Designing a minibinder against a DUF3291 domain-containing protein

A methionine sits on one helix of the target, a DUF3291 domain-containing protein from Maricaulis, its flexible, greasy side chain flanked by a proline a turn before and an arginine a turn after. A helical minibinder of 75 residues is modelled against this surface. All structures and binding effects here come from a computer model, and none is measured.

Target sequence: MNAAAHHLAQINVAYARYDIEDPRFQPFVDLLDPVNAMAERMPGFIWRNAEPEPPGTLEAAGLGDPRLLVNMSVWMDIDSLAMFVFKTAHLKVMNRRAEWFRSVDAPTMALWWVKAGHVPTPQEAADKLDALARTGATPEAFTFHSLFLPDGSDFELDRSRFTLA

Starting binder sequence: MTISEIISEFMDKFFDMVERMKERGVSKEEAKEHFKTFLQLFAAALRENGGNPESLELAYLFFLEYIDLYFEDRQ

In silico complex, binder last:
Amino acid sequence: MNAAAHHLAQINVAYARYDIEDPRFQPFVDLLDPVNAMAERMPGFIWRNAEPEPPGTLEAAGLGDPRLLVNMSVWMDIDSLAMFVFKTAHLKVMNRRAEWFRSVDAPTMALWWVKAGHVPTPQEAADKLDALARTGATPEAFTFHSLFLPDGSDFELDRSRFTLA
Amino acid sequence: MTISEIISEFMDKFFDMVERMKERGVSKEEAKEHFKTFLQLFAAALRENGGNPESLELAYLFFLEYIDLYFEDRQ
Repeated sequence: MNAAAHHLAQINVAYARYDIEDPRFQPFVDLLDPVNAMAERMPGFIWRNAEPEPPGTLEAAGLGDPRLLVNMSVWMDIDSLAMFVFKTAHLKVMNRRAEWFRSVDAPTMALWWVKAGHVPTPQEAADKLDALARTGATPEAFTFHSLFLPDGSDFELDRSRFTLA
Repeated sequence: MTISEIISEFMDKFFDMVERMKERGVSKEEAKEHFKTFLQLFAAALRENGGNPESLELAYLFFLEYIDLYFEDRQ
């Protein structure tokens, strides 16, 4: 292992069907704080975009649509993020996403490695979504379908670790 | 109190409760039973302040799964 550790950065975006104040969106909006608080207490959680971006920053990255929800986070490794993402409760929220979000033809999530201590910017994350759209999954930008270690070698997720009963 | 403030206080108390139950040697299964009572109080607070506790059904599952995870030694 070299002297610089790497952490796993993640973006996901979703296009809301409704304005934030619309009663039809309220069931999703009510979940944000509990889900985010839970993420922050998962083993291996490092950071998420809890604070508003400076004015103009999302727009400059192409992520400024008022109906576009942008979620970014950093985790110690792939297993840590997978422990959160593949929980039954999280999957059930994702199964209901069509009630609140519209489908798009472009990638809506990406994973990539950063040096430990680095906090990703909206522009950096948007570039990863663009890279994924151009080339599919590579060590530069990938998804849970095709995972990579920081050195670019393939990684295989041990799915037996997600059975907790 | 606003809905957001109620949720924030609930989350703080939830994490404290789970931590204390594990420290006291409460089993995972017993912790989930105590959580049911705690959830009833949270739902009542939301209703009293105009919230809709039905929107928290999925959050309930997150809380149960957090309890599973926090009791690190599965038996």

At the outset, binder helix 1 lays Ile7 and Met11 on target Pro34, and Phe15 beside target Met38. Binder helix 3 surrounds that methionine with Phe62, Phe63 and Tyr66, and also reaches the target stretch from Lys87 to Val93. Each round mutates the running best, initially this design.

Round 1 combines Phe14Tyr in helix 1 with Leu56Phe, Leu58Phe and Glu65Gln in helix 3, and the set compromises predicted affinity. Binder Phe14 and Leu56 only graze the target beforehand, whereas Leu58 nestles among target Leu31, Lys92 and Val93, and Glu65 hydrogen-bonds to target Thr88 and Ala89. The variant cannot be placed reliably. Crowding at position 58 is plausible, but no single mutation can be blamed.

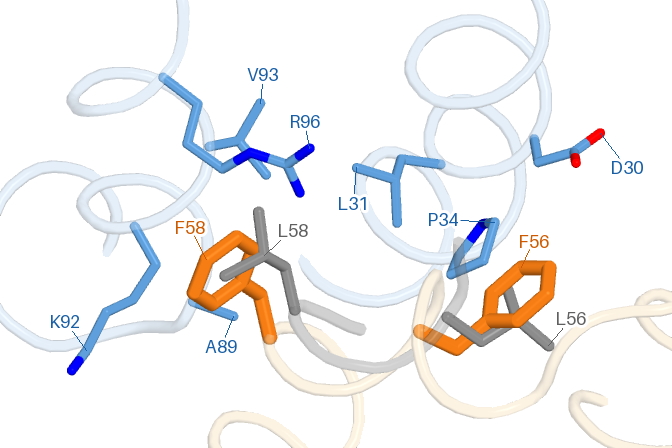
Leu58Phe and Leu56Phe near target Asp30, Leu31, Lys92 and Val93, with old side chains in gray, new ones in orange and target residues in blue. In every panel, a dashed line is a polar contact in that particular model; the text follows the consensus of the predictions, so the two can differ.

If Phe15Ile goes ahead in round 2, the running best is expected to remain the better binder. The original ring on helix 1 covers target Ala37, Met38 and Arg41, and with isoleucine no dependable binding geometry emerges. A shorter, branched side chain probably cannot span that patch.

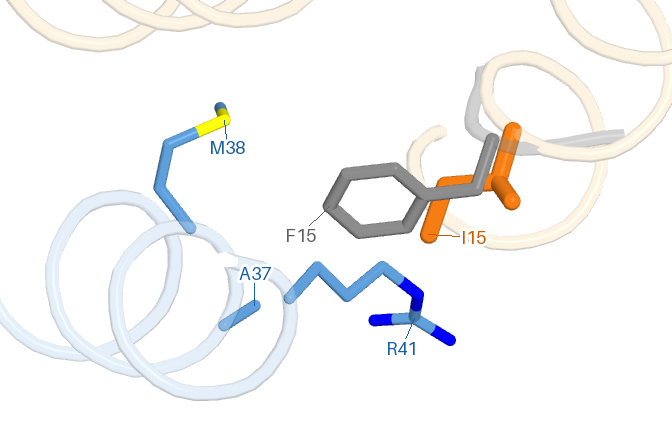
Phe15Ile, overlaid on the earlier design's pose, with target Ala37, Met38 and Arg41.

When round 3 applies Met11Phe, Phe35Thr, Leu61Glu and Glu65Leu, predicted binding goes up. On helix 3, position 61 trades packing against target Ala89 for Leu91, stays against Lys92 and gains a hydrogen bond to that lysine's backbone. Position 65 gives up its hydrogen bonds, and the leucine lies against target Met38, Lys87, Thr88 and Leu91. Binder Phe11 rests on target Pro34 as the methionine did, while position 35, on helix 2, makes no lasting contact in either form.

The binder also shifts, bringing its Ser4 and Ile7 to target Asp30 and its Glu54 to target Pro27. Its Phe62 leaves target Ala89 and His90, and its Phe63 leaves target Met38. Exchanging the acid and the leucine may match each to a better neighborhood, though their effects are not isolated. All four mutations carry forward.

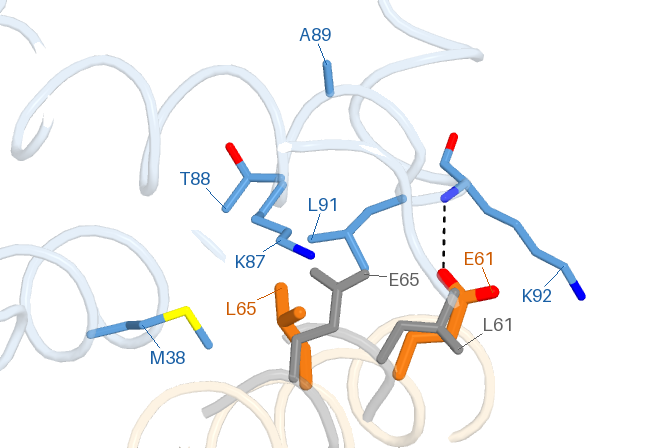
Glu65Leu and Leu61Glu with target Met38, Lys87, Thr88, Leu91 and Lys92.

What Tyr66Gln does to modelled binding in round 4 is reduce it. The tyrosine on helix 3 leans on target Met38 and Arg41, and the glutamine variant has no trustworthy placement. A narrow, polar amide is likely a poor substitute for a broad ring against these side chains.

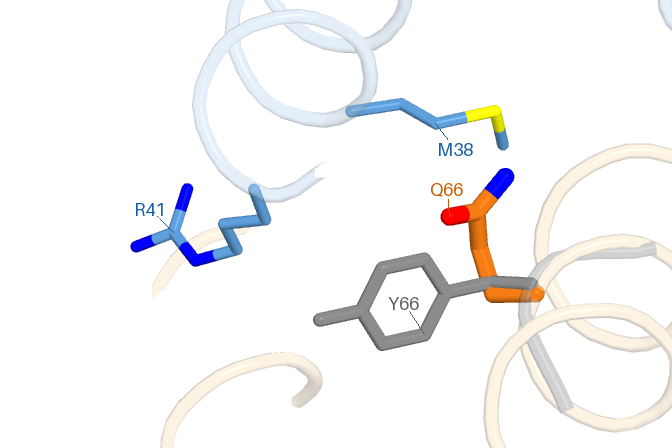
Tyr66Gln, superimposed on the earlier design's pose, with target Met38 and Arg41.

In round 5, Ser4Arg seems to enhance predicted affinity. The serine, near the start of helix 1, hydrogen-bonds to target Asp30; arginine instead lies along target Asp33 and forms salt bridges with it and Glu51. Elsewhere, binder Asp16 and Glu19 pair with target Arg41, and binder Glu61 with target Lys92. A long, positive side chain appears to suit this acidic corner, and Arg4 is kept.

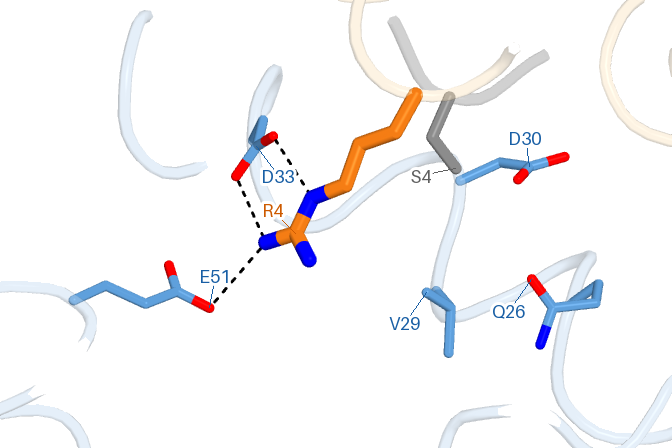
Ser4Arg with target Asp30, Asp33 and Glu51.

The Arg4Glu mutation of round 6 severely compromises computed affinity. An acid replaces the partner of target Asp33 and Glu51, and the model no longer settles on a convincing complex. Repulsion between like charges is the natural reading.

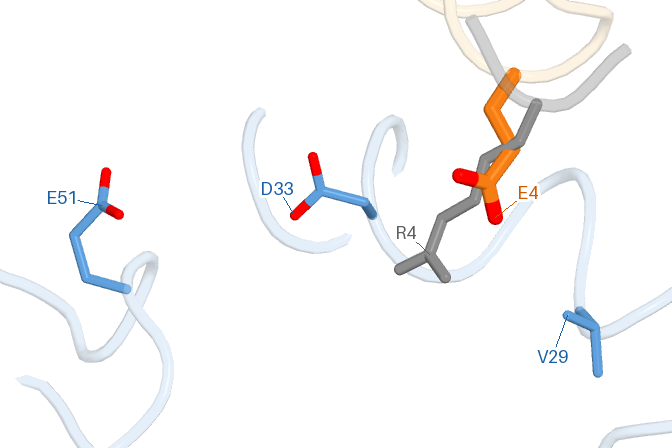
Arg4Glu with target Val29, Asp33 and Glu51.

With Glu54Gly in round 7, the running best is predicted to stay the stronger binder. The glutamate on helix 3 touches target Pro27 and forms a salt bridge with target Arg96, while glycine holds on to nothing. Binder Arg4 also loses its bridge to target Glu51, and binder Asp16 its bridge to target Arg41. Both the missing charge and glycine's weak helix preference may matter.

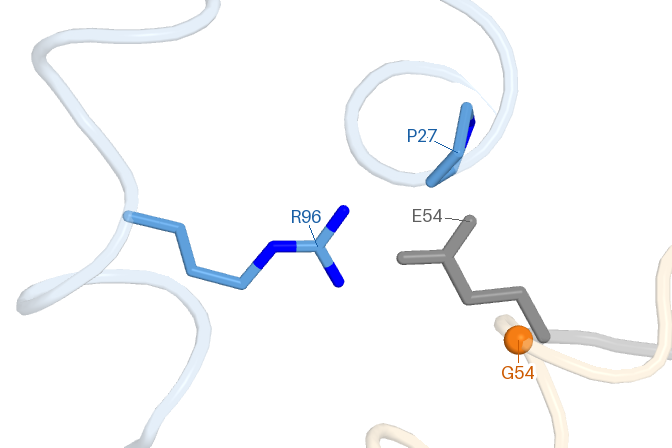
Glu54Gly with target Pro27 and Arg96.

If Glu54Trp is applied, as in round 8, predicted binding goes down sharply. The indole lies against target Val93 and Arg96, but the salt bridge and the contact with target Pro27 disappear. The binder moves, and its Arg4 and Ser55 stop packing against target Asp33 and Asp30, respectively. Bulk apparently displaces the binder without making up for the charge.

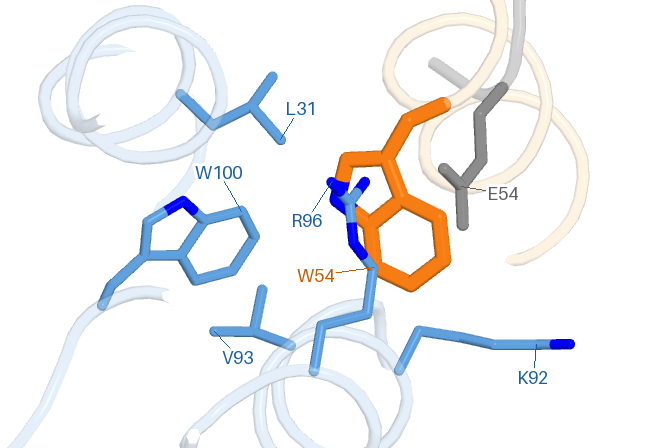
Glu54Trp, with the old binder overlaid on the new pose, near target Val93, Arg96 and Trp100.

In round 9, what Arg4Asn does to computed binding is greatly reduce it. Asparagine merely brushes target Gln26, Val29 and Asp30, leaving target Asp33 and Glu51 without their partner. The bridges from binder Asp16 and Glu19 to target Arg41 go too. Since a neutral residue also fares badly, arginine's attraction seems valuable in itself, beyond avoiding repulsion.

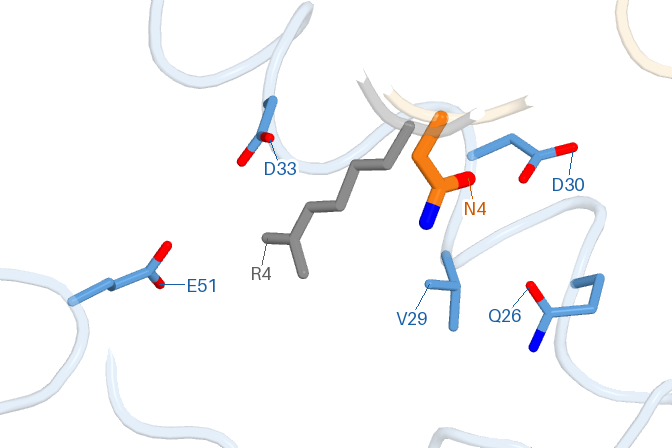
Arg4Asn with target Gln26, Val29, Asp30, Asp33 and Glu51.

Ser55Gln, in round 10, appears to diminish modelled affinity. Either side chain can hydrogen-bond from helix 3 to target Asp30, but only serine also sits snugly against it. Binder Arg74 gains hydrogen bonds to target Ser80 and the Pro43 backbone, while binder Arg4 loses its salt bridges. The longer amide may fit this close approach less well.

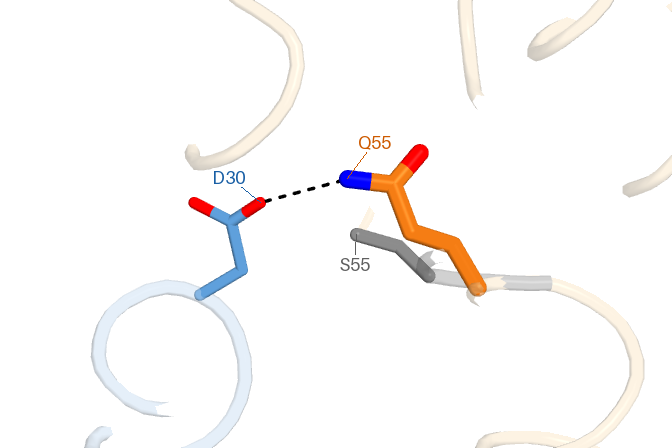
Ser55Gln with target Asp30.

The Phe15Leu mutation in round 11 weakens predicted affinity for the target. Leucine retains contact with target Arg41 but lets go of Ala37 and Met38. Binder Phe11 picks up that alanine, yet binder Arg4 and Asp16 lose their bridges to target Glu51 and Arg41, respectively. As with isoleucine, hydrophobicity without the ring's reach seems insufficient.

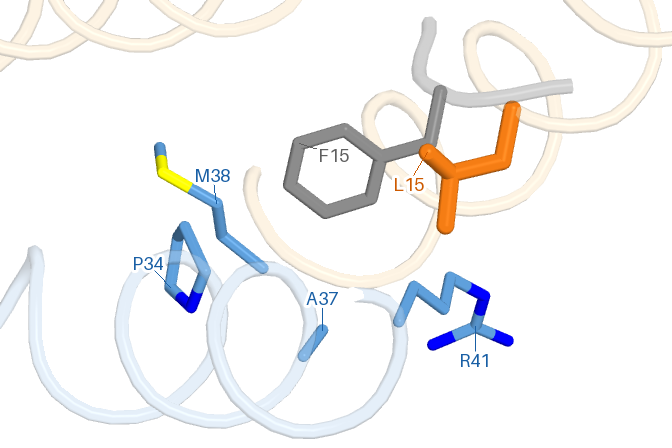
Phe15Leu with target Pro34, Ala37, Met38 and Arg41.

Should Glu54Tyr go ahead in round 12, the running best is expected to bind better than the variant. Tyrosine preserves the contact with target Pro27 and both touches and hydrogen-bonds to target Arg96, but cannot form the salt bridge. Binder Arg4 also loses target Glu51. Taken with glycine and tryptophan, this suggests that position 54 benefits from negative charge.

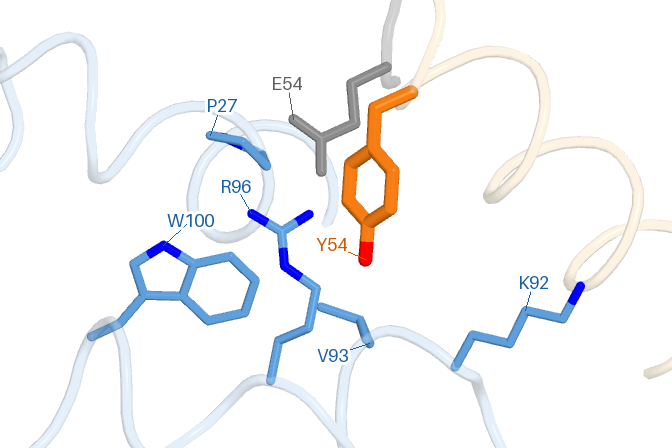
Glu54Tyr with target Pro27, Val93, Arg96 and Trp100.

When Phe62Leu is applied in round 13, computed binding goes up by a large margin. The phenylalanine on helix 3 meets target Pro34, Val35, Met38 and Leu91; leucine keeps all but Leu91. Binder Glu61 loses its salt bridge to target Lys92, and binder Glu54 comes near the like charge of target Glu99, so the contacts do not explain the gain. The smaller side chain may simply sit with less strain. Leu62 carries forward.

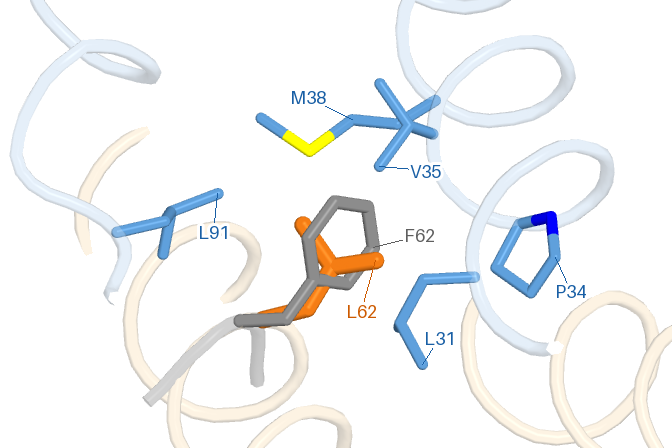
Phe62Leu with target Pro34, Val35, Met38 and Leu91.

The predicted effect of Glu61Ile in round 14 is to reduce binding greatly. Glutamate lies against target Lys92 and accepts a hydrogen bond from its backbone, whereas isoleucine touches only target Leu91. Binder Leu62 loses target Pro34, and fresh packing by binder Phe11, Tyr66 and Leu69 does not compensate. That backbone probably needs a polar partner.

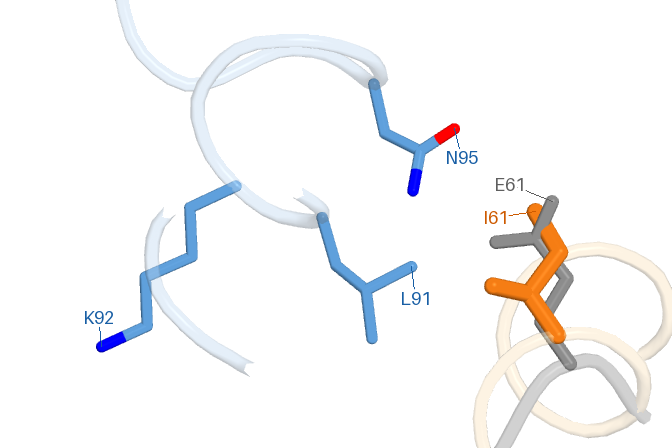
Glu61Ile with target Leu91, Lys92 and Asn95.

In round 15, Ile7Arg, Asp12Arg, Phe15His and Leu65Met together seem to diminish predicted affinity drastically. Binder Asp12 hardly meets the target, but Ile7 rests on target Asp30 and Pro34, and binder Phe15 and Leu65 both flank target Met38. The variant yields no credible arrangement. Adding charge and polarity to the greasy face of helix 1 may be responsible, though the mutations cannot be separated.

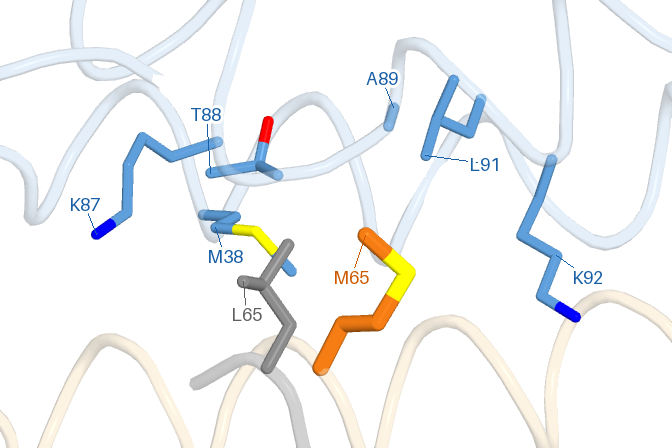
Leu65Met with target Met38, Lys87, Thr88 and Leu91.

The Leu69Met mutation of round 16 leaves computed affinity about where it is. Leucine, late in helix 3, touches target Met42 and Lys87, and methionine adds target Met38 and Met83. The cost of ordering a more flexible side chain may offset the extra packing. Leu69 stays.

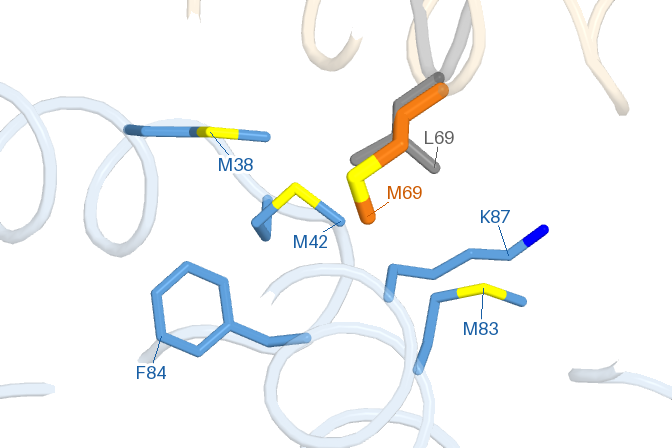
Leu69Met with target Met38, Met42, Met83 and Lys87.

If Ser8Met goes ahead in round 17, the running best is predicted to be roughly matched. The serine on helix 1 skims target Asp33, while methionine lies across target Asp33, Pro34 and Ala37. Binder Arg4, however, moves its packing from target Asp33 to Val29 and loses its bridge to target Glu51, which may cancel the benefit. Ser8 stays.

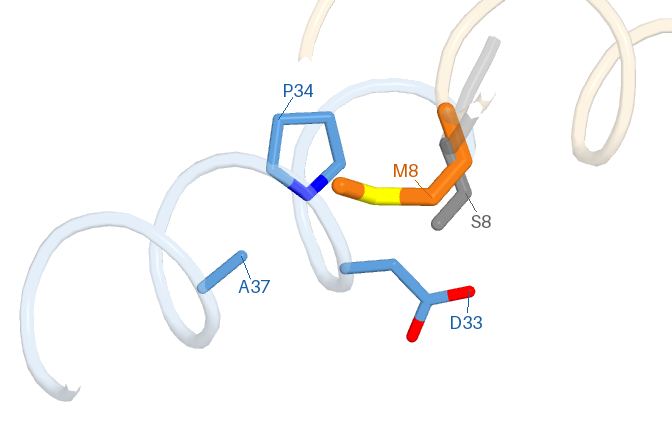
Ser8Met with target Asp33, Pro34 and Ala37.

The best design overall is that of round 13, carrying Ser4Arg, Met11Phe, Phe35Thr, Leu61Glu, Phe62Leu and Glu65Leu. It is predicted to bind far better than the starting design, and its interface is modelled with confidence.

Final binder sequence: MTIREIISEFFDKFFDMVERMKERGVSKEEAKEHTKTFLQLFAAALRENGGNPESLELAYELFLLYIDLYFEDRQ

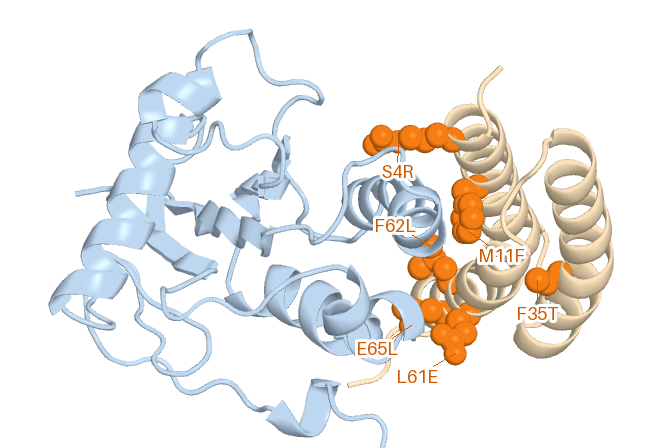
The whole final complex, with the target in pale blue, the binder in pale orange and side chains that differ from the start as orange spheres.

The predictions favor a hydrophobic center around target Pro34 and Met38, supplied by binder Ile7, Phe11, Phe15, Leu62, Leu65 and Tyr66 and extended by Leu58 and Leu69. Shape matters within it: rings are preferred at binder positions 15 and 66, but leucine does much better than phenylalanine at 62. Methionine is tolerated at 8 and 69 without a predicted gain.

Around that center, they favor binder Arg4 facing target Asp33 and Glu51, a compact Ser55 at target Asp30, Glu54 at target Arg96, and Glu61 at the backbone of target Lys92. Binder Asp16 and Glu19 pair with target Arg41, and binder Glu57 with target Lys92, though these are not tested directly. The changes to avoid, by these predictions, are an acidic or short neutral residue at 4, an aliphatic replacement at 15, loss of the acid at 54 or 61, and glutamine at 55 or 66.